The target was a maleylpyruvate isomerase family protein from the Terrabacteria group, and the binder was a nanobody. Residues are numbered sequentially along each chain as shown.

Target sequence: MSEQSSEIERNRAELKRMRAIVTRLDDEELSRPVNESWTVAGVLAHVAFWDGRALFLVEKLVRGEPLSPSDEEPEDVDWINDATRPLIHAIPPRRAADLALSLAEAVDERLASLKPELVRKTWPSDPTSPVNASRAEHRGEHLDEIEASLRN
Starting nanobody: QVQLVESGGGLVQAGGSLRLSCAVSGRVGEGAAFGWFRQAPGKEREFVATIVGFNSKTLYADSVKGRFTISRDTAKNMVFLQMNSLKIEDTALYYCAVLLAARKGLTPDPNVYDYWGQGTQVTVSS

Backbone model:
């Protein structure tokens, strides 16, 4: 119970951080490379993609739908990231940033509203669940990358 | 190229605690897994714990569940193993290893890991 509240608060803290960054950055900064593969906007939309997947799964959980093979954790995350990168980079940078915020807001709200019996069916409460309630670490890692790249 | 450097090993009495650190250098994608493995003299290298970077999911060998905790500090590119309630049978050379992002989810299998540290010795005395 207190562990679930901690996850919700951690998710919200990183969302607040993401909003502050997105509000501060102009379109030129959003187009800057983070590394040889991704722009700032690219990383933000990448975060949006995985928060969107989590939202899709938590909505299935709420509806009581059985899991399908595709709901399980992906076996090759970096392949998926590479395959989606051209599409992600085709999104206009400000729209990519807006998507990151809107999907993070949507999944965070859905996770925070789960009844206790459903919380127990999410990771980390259930170690085998593909429904990942902990969104903060992924957001935070990528926000750290963005901030580091802009200091250079 | 990825380099891994373990530290924090040493001599400790049974029931005591140690924290191992692994400094990671080089480029590692979020799909990577990090693992701690150990090897006692005359024995095969055995799985201790793993953490997946993308989702922070962990897996532990049955022999260490509840006593050991793997964690990451992503800002400092560090992996840790907190070892509590140490037993004489925990005595071993402890290795940090990485399975890069293109690998399958077979994280307990030492044979799939791409880069290894040189190890840090943990000795538990009675």
């Amino acid at each position: 119970m207190s562990e679930q509240s901690s996850e919700i608060e951690r998710n919200r803290a990183e969302l607040k951080r993401m909003r502050a960054i997105v509000t501060r950055l102009d379109d030129e900064e959003l187009s800057r490379p983070v590394n040889e593969s991704w722009t700032v906007a690219g990383v933000l939309a990448h975060v949006a993609f995985w928060d969107g997947r989590a939202l899709f799964l938590v909505e299935k959980l709420v509806r009581g739908e059985p899991l399908s093979p595709s709901d399980e954790e992906p076996e090759d995350v970096d392949w998926i990231n590479d395959a989606t990168r051209p599409l992600i980079h085709a999104i206009p940078p400000r729209r990519a940033a807006d998507l990151a915020l809107s999907l993070a807001e949507a999944v965070d709200e859905r996770l925070a509203s789960l009844k206790p019996e459903l919380v127990r069916k999410t990771w980390p409460s259930d170690p085998t669940s593909p429904v990942n309630a902990s969104r903060a670490e992924h957001r935070g890692e990528h926000l750290d990358e963005i901030e580091a790249s802009l200091r250079n | 190229q990825v380099q891994l450097v373990e530290s924090g090993g040493g001599l400790v009495q049974a029931g005591g605690s140690l924290r191992l650190s692994c400094a990671v250098s080089g480029r590692v994608g979020e799909g990577a897994a990090f693992g701690w493995f150990r090897q006692a003299p005359g024995k095969e290298r055995e799985f201790v714990a793993t953490i997946v970077g993308f989702n922070s999911k962990t897996l532990y060998a049955d022999s260490v569940k509840g006593r050991f905790t793997i964690s990451r500090d992503t800002a400092k590119n560090m992996v840790f193993l907190q070892m509590n309630s140490l037993k004489i049978e925990d005595t071993a050379l402890y290795y940090c290893a990485v399975l890069l992002a293109a690998r399958k989810g077979l994280t307990p299998d030492p044979n799939v890991y791409d880069y290894w540290g040189q190890g840090t010795q943990v000795t538990v005395s009675s």

Everything that follows, structures and binding outcomes alike, was computed; nothing was measured at the bench.

The first mutant carried four edits: F54L and N55E in CDR2, K104H and G105Y in CDR3. In the starting design, binder F54 lay against target W50, V77 and H138, and N55 hydrogen-bonded to target E73. K104 only grazed E75, and G105 had no steady contact. The mutant was scored, and the predicted verdict was a loss, so the start remained the incumbent. The model could not place the mutant reliably, so its contacts can't be read, and with four edits at once no single one can be blamed.

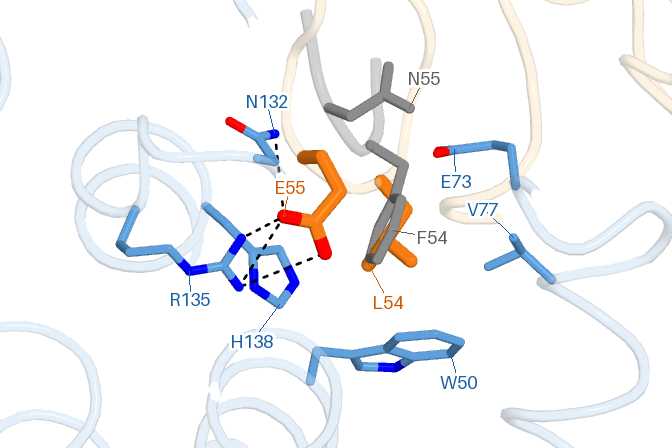
Close-up of binder edits F54L and N55E, old side chains in gray and new ones in orange, with target residues W50, E73, V77, N132, R135 and H138 in blue. These views use one predicted model apiece and draw its polar contacts as dashes; the text follows the consensus of the predictions, so the two can differ.

The next mutant paired E30S in CDR1 with K57I in CDR2. Binder E30 hydrogen-bonded to target H46, N81, H138 and H142 and touched V77. K57 formed a salt bridge with E73, lay against W123 and hydrogen-bonded to the backbone of S129. Per the run, the pair appeared to compromise predicted binding severely, and the incumbent stayed. No trustworthy pose came back. Serine is shorter than glutamate and uncharged, so it probably could not replace E30's bonds, though K57I may share the blame.

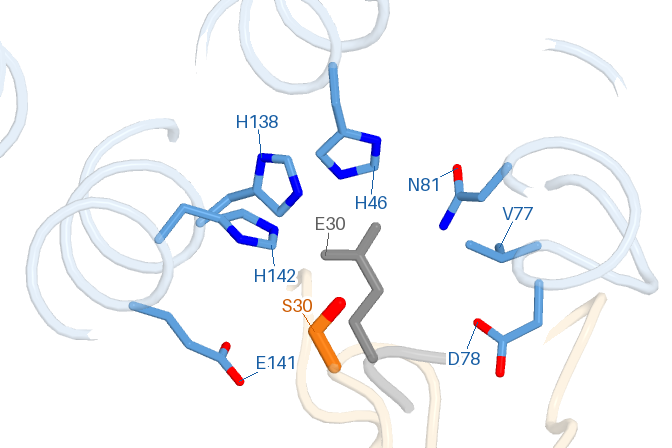
Close-up of binder edit E30S, laid onto the earlier design's pose, with target residues H46, V77, D78, N81, H138, E141 and H142.

Then came F54A and S56N, both in CDR2. F54 still covered target W50, V77 and H138, while S56 made only light contact with E137. Predicted binding after these edits was far worse than that of the incumbent, which was kept. The new contacts could not be resolved. Alanine is much smaller than phenylalanine, so it likely left W50 and its neighbors poorly covered.

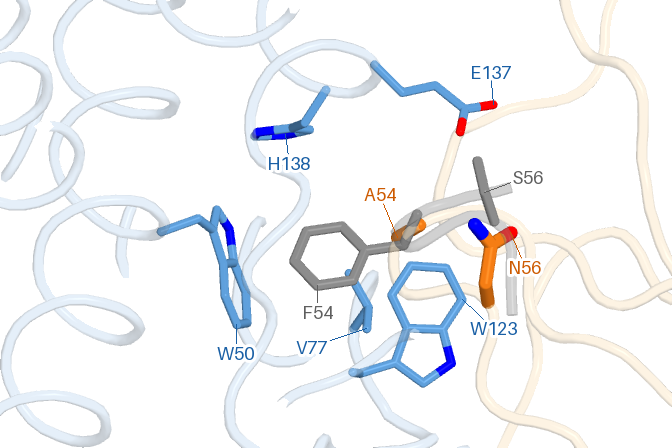
Close-up of binder edits F54A and S56N, with target residues W50, V77, W123, E137 and H138.

The following mutant combined E30P in CDR1, F54I in CDR2 and R103S in CDR3. The first two positions held the contacts already described; R103 merely brushed target E75. When it came to this trio, predicted binding got much worse, and the incumbent stood. Again the pose was too uncertain to read. Proline has no acid to offer the polar group around H46 and H142, a plausible part of the loss, but the three edits can't be separated.

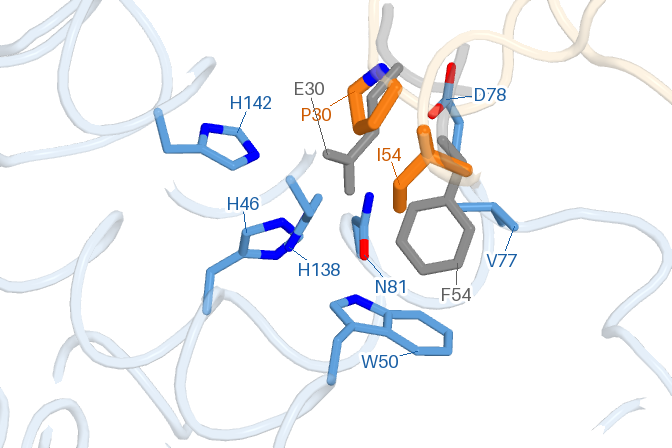
Close-up of binder edits E30P and F54I, laid onto the earlier design's pose, with target residues H46, W50, V77, D78, N81, H138 and H142.

Next, G53K and S56N, side by side in CDR2. G53 had only light contact with target E141, and S56 the same with E137. This mutant bound the target better, probably, by the model's estimate, and both edits were carried forward. K53 now formed a salt bridge with E141, N56 grazed W123, and framework T74 came to rest on E137. The likeliest reason is the new pairing of opposite charges at K53.

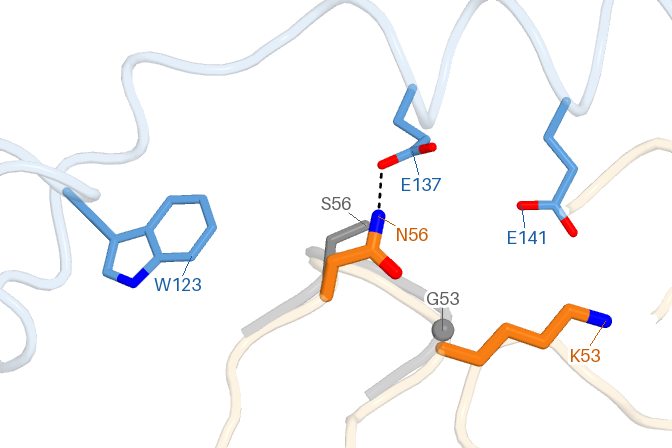
Close-up of binder edits S56N and G53K, with target residues W123, E137 and E141.

From that incumbent, a mutant took E30K in CDR1 plus N55D and N56R in CDR2. E30 kept its network of target hydrogen bonds, N55 lay against E73, and N56 grazed W123. With these edits in place, predicted binding fell steeply, and the incumbent was retained. The pose was not dependable. Lysine reverses the charge at position 30, which probably cost the glutamate's bonds; the other two edits can't be cleared.

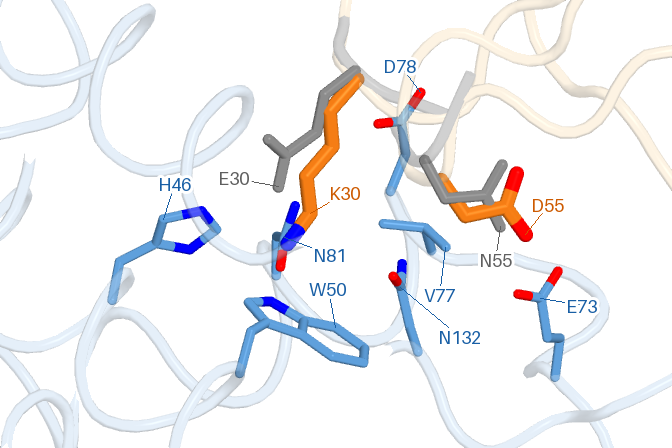
Close-up of binder edits E30K and N55D, laid onto the earlier design's pose, with target residues H46, W50, E73, V77, D78, N81 and N132.

Three neighboring CDR2 edits followed: F54M, N55E and K57H. F54 covered target W50, V77 and H138, N55 touched E73, and K57 had no steady contact by this stage. The mutant was scored, and the verdict was a large predicted gain, so all three edits went into the new incumbent. The whole pose shifted. M54 kept the same three neighbors. E55 formed a salt bridge with target R135, hydrogen-bonded to N132 and touched W50. H57 reached E73, P74, E75 and P130, and hydrogen-bonded to the backbone of E73. Elsewhere, K104 gained a salt bridge with E73. The acid at 55 meeting R135 is a likely contributor, but the edits arrived together.

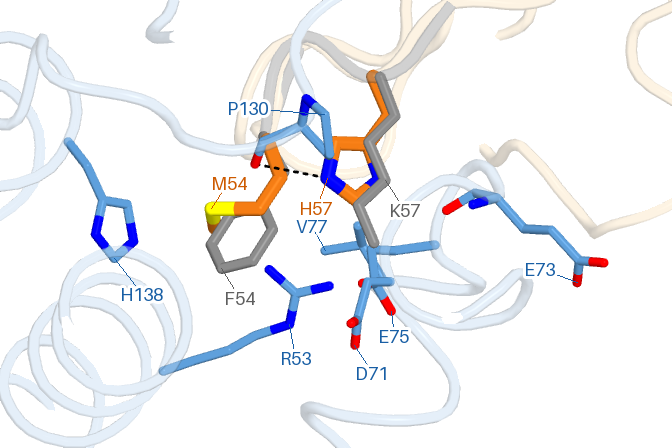
Close-up of binder edits K57H and F54M, the old binder laid onto the new pose, with target residues R53, D71, E73, E75, V77, P130 and H138.

The next mutant had K53Y, E55W and T58Q in CDR2, and K104R in CDR3. K53 paired with target E141, and E55 with R135. T58 made light contacts around P127, and K104 held a salt bridge with E73 and a backbone hydrogen bond to D76. Per the run, the four edits appeared to compromise predicted binding badly, and the incumbent stayed. No reliable contacts emerged. Tyrosine and tryptophan carry no charge, so two salt bridges were probably lost.

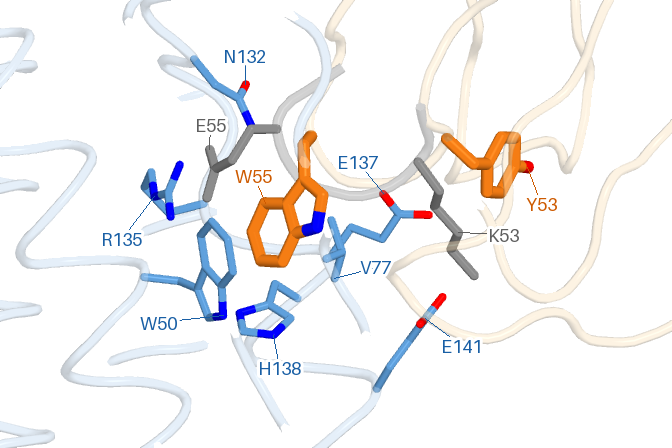
Close-up of binder edits E55W and K53Y, laid onto the earlier design's pose, with target residues W50, V77, N132, R135, E137, H138 and E141.

Then E55R, N56S and L59T in CDR2, with K104E in CDR3. E55 and K104 held the contacts just described, N56 now rested on target W123, and L59 had no steady contact. Predicted binding was far worse than the incumbent's, and nothing was carried forward. R55 sat near target R53, a like charge, and turned to E73 and the backbone of D71. E104 only skimmed P74 and E75, while S56 stayed on W123. Two edits had reversed charges that were paired with opposites, which probably explains much of the fall.

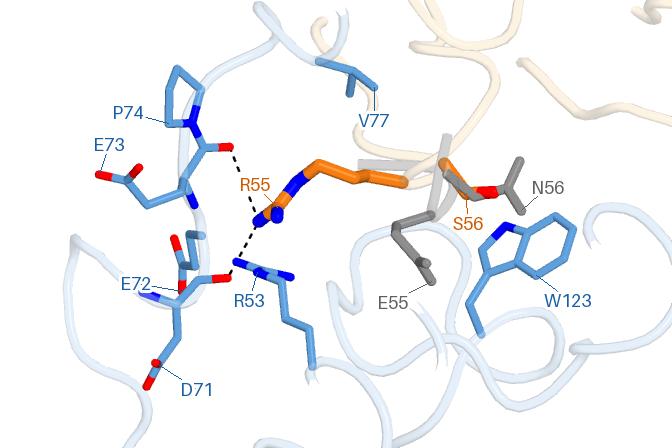
Close-up of binder edits E55R and N56S, with target residues R53, D71, E72, E73, P74, V77 and W123.

Another mutant joined K53R, M54F and H57R in CDR2 to D114N in CDR3. K53 paired with target E141, M54 covered W50, V77 and H138, and H57 lay along E73 to P130. D114 had no steady contact. When it came to this set, predicted binding got much worse, and the incumbent held. Yet R53 kept its salt bridge, F54 kept its neighbors and added P74, and R57 formed a salt bridge with E73. The pose moved, and E55 lost its contact with W50. These contacts don't account for so large a drop.

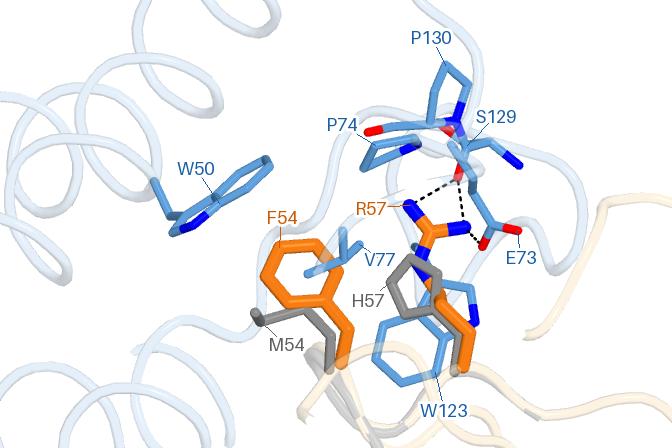
Close-up of binder edits H57R and M54F, the old binder laid onto the new pose, with target residues W50, E73, P74, V77, W123, S129 and P130.

N56Q and H57F, both in CDR2, came next. N56 rested on target W123, and H57 touched E73, P74, E75 and P130. The mutant bound the target about equally, probably, so the incumbent was left as it was. Q56 stayed on W123. F57 lost the hydrogen bond to E73's backbone but lay against R53, E73, P74 and E75. Its larger ring may have made up for the missing bond.

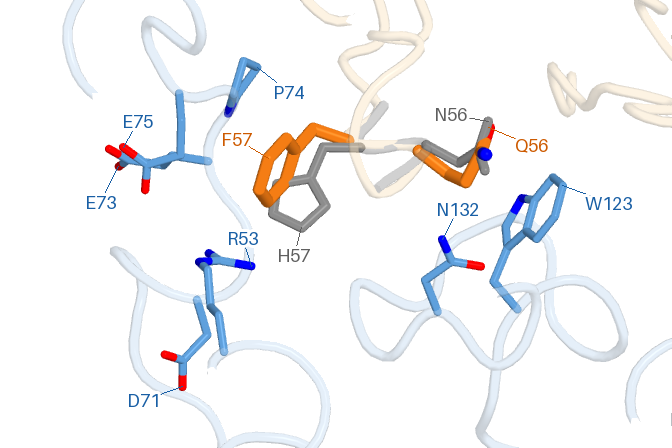
Close-up of binder edits H57F and N56Q, with target residues R53, D71, E73, P74, E75, W123 and N132.

The next pair, K53H and H57N, was again in CDR2, replacing the lysine paired with target E141 and the histidine along E73 to P130. With both in place, predicted binding fell, and the incumbent stayed. H53 kept a hydrogen bond to E141 but not the salt bridge, and N57 reached only P74. K104 also lost its salt bridge with E73. Fewer charge pairs and a smaller side chain at 57 are the likely reasons.

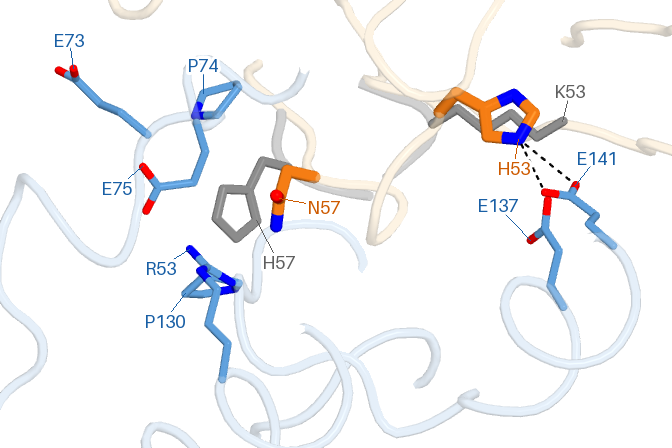
Close-up of binder edits H57N and K53H, with target residues R53, E73, P74, E75, P130, E137 and E141.

N56L in CDR2 was then tried with R103H in CDR3. N56 rested on target W123, and R103 grazed D76. The mutant was scored, and the verdict was a large predicted loss; neither edit was kept. L56 touched both W123 and N132, H103 still only grazed D76, and E55 lost its hydrogen bond to N132. Greasy leucine beside polar N132 may have been a poor match, though that hardly explains the size of the fall.

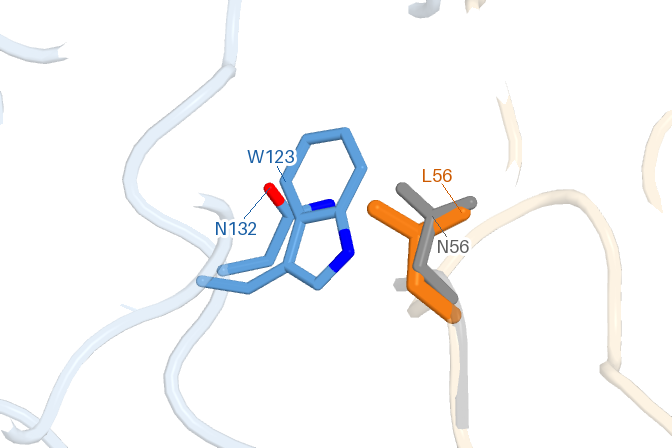
Close-up of binder edit N56L, with target residues W123 and N132.

The following mutant had V52F in CDR2 and K104R in CDR3. V52 lay against target P74, while K104 bridged to E73 and hydrogen-bonded to D76 through its backbone. Per the run, the pair appeared to boost predicted binding, and both edits joined the incumbent. F52 stayed on P74, and R104 preserved both of its predecessor's contacts. L59 now also met P74, and framework A75 met R10. Phenylalanine's larger surface against the proline is a reasonable guess at the cause.

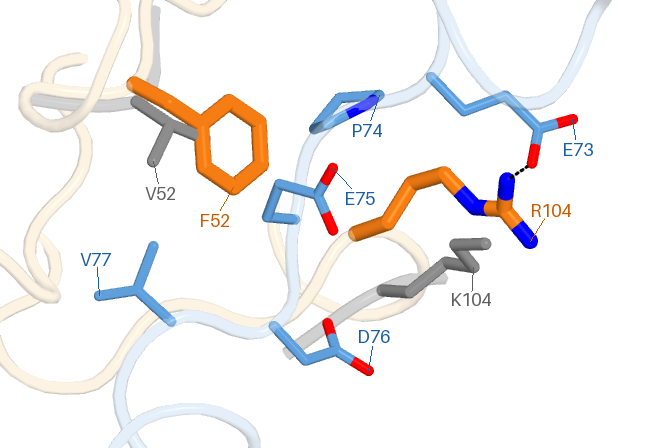
Close-up of binder edits K104R and V52F, with target residues E73, P74, E75, D76 and V77.

Next were G31T in CDR1, H57K in CDR2, and T107V and N111D in CDR3. G31 lightly touched target V77 and D78, and H57 lay on E73, P74 and P130. T107 and N111 had no steady contact. Predicted binding was better than the incumbent's, and all four edits were carried forward. T31 settled on D78. K57 formed a salt bridge with E75 and hydrogen-bonded to the backbone of D71 and E73, despite like-charged R53 nearby. R103 gained a salt bridge with D78, while V107 and D111 still touched nothing steadily. The added charge pairs probably helped.

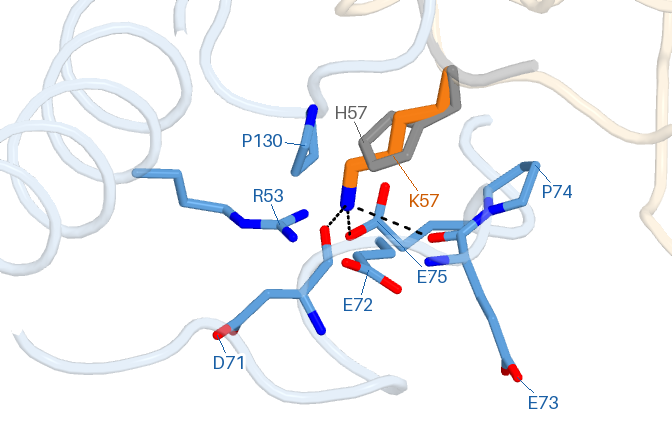
Close-up of binder edit H57K, with target residues R53, D71, E72, E73, P74, E75 and P130.

Then F52L in CDR2 and R103M in CDR3. F52 lay on target P74, and R103 paired with D78 and touched D76. When it came to these two, predicted binding got much worse, and the incumbent remained. The mutant's contacts could not be settled. Methionine has no charge to pair with D78, and leucine is smaller than phenylalanine; either could have contributed.

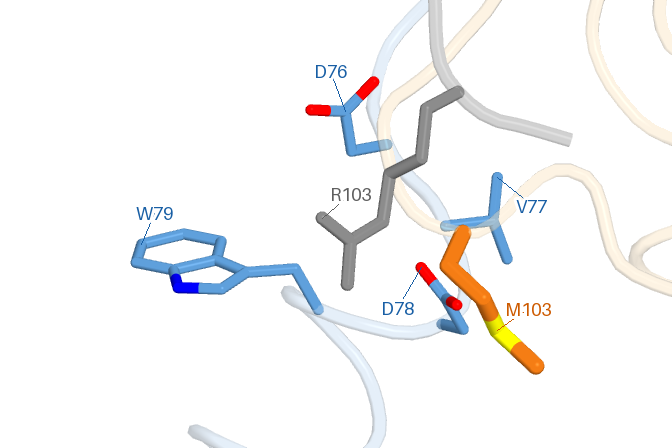
Close-up of binder edit R103M, laid onto the earlier design's pose, with target residues D76, V77, D78 and W79.

T31N in CDR1 was paired with E55Q in CDR2. T31 rested on target D78, and E55 held R135, N132 and W50. The mutant bound the target much worse, probably, and the incumbent was kept. N31 actually gained hydrogen bonds, to D78 and to V77's backbone. Q55, though, turned to E75, leaving all three of E55's partners, and K57 lost its salt bridge with E75. Glutamine has no charge to pair with R135, the likeliest reason.

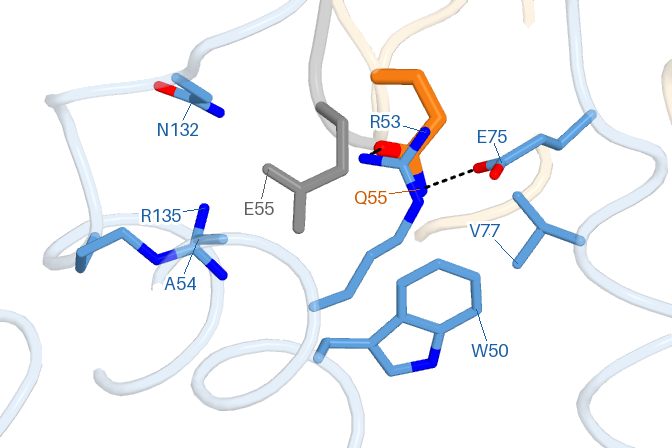
Close-up of binder edit E55Q, with target residues W50, R53, A54, E75, V77, N132 and R135.

The last mutant carried V28R in CDR1, with K57V and T58V in CDR2. V28 grazed target E141, T58 grazed P74 and P127, and K57 held its salt bridge with E75 and its bonds to the backbone of D71 and E73. With these edits in place, predicted binding fell sharply, and the incumbent stood. No dependable pose was found. Valine can't form K57's charged and polar contacts, which probably mattered.

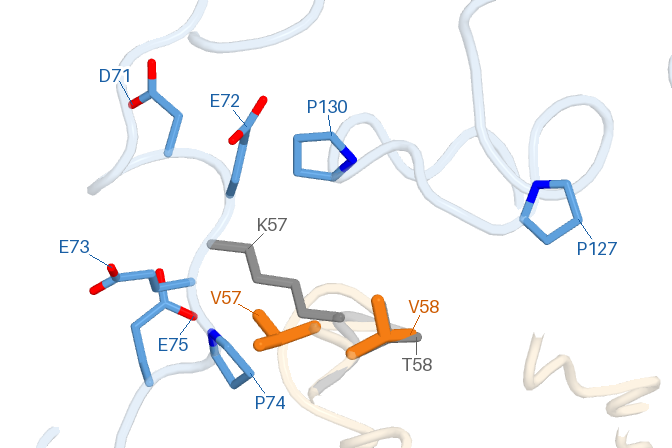
Close-up of binder edits K57V and T58V, laid onto the earlier design's pose, with target residues D71, E72, E73, P74, E75, P127 and P130.

The overall best was therefore the mutant with G31T, H57K, T107V and N111D, built on the earlier gains. It was predicted to bind far better than the start.

Final nanobody: QVQLVESGGGLVQAGGSLRLSCAVSGRVGETAAFGWFRQAPGKEREFVATIFKMENKTLYADSVKGRFTISRDTAKNMVFLQMNSLKIEDTALYYCAVLLAARRGLVPDPDVYDYWGQGTQVTVSS

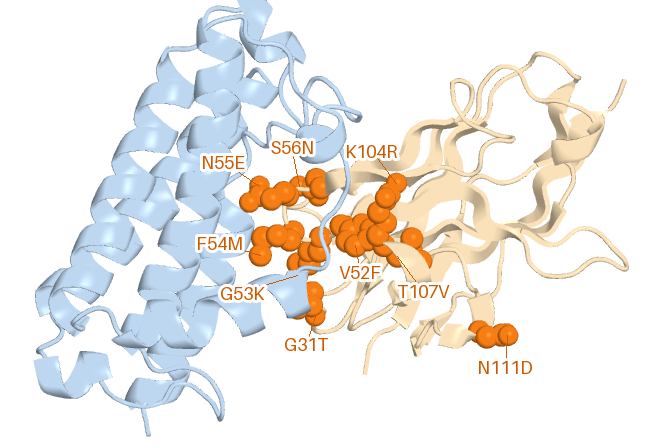
The whole final complex, target in pale blue and binder in pale orange, with the side chains that differ from the start as orange spheres.

So what did this target want? The predictions favored charge matched to charge. At binder position 30, keep glutamate for target H46, N81, H138 and H142; serine, proline and lysine all came with large losses. At 55, glutamate suited R135 and N132 in the later pose, where tryptophan, arginine and glutamine all accompanied large falls. It failed in the first mutant, however, so its setting matters. At 53, lysine facing E141 was favored; tyrosine, histidine and even arginine came with losses. In CDR3, R103 and R104 suited the acidic stretch from E73 to D78, though arginine at 104 also appeared in one losing set.

Position 54 needs a side chain that covers W50, V77 and H138. Methionine was in the best design and phenylalanine in the start, while alanine, leucine and isoleucine sat in losing sets. Position 52 favored phenylalanine on P74. Position 56 favored asparagine or glutamine near W123, not leucine. Position 57 was more tolerant: lysine and histidine both appeared in gains, and phenylalanine in a draw, but isoleucine, valine and asparagine came with losses.

What to avoid, then, is reversing or removing a paired charge, or shrinking the side chain over W50. Most edits were tested in company, so these are leanings, not proofs, and a kept contact did not guarantee a good prediction.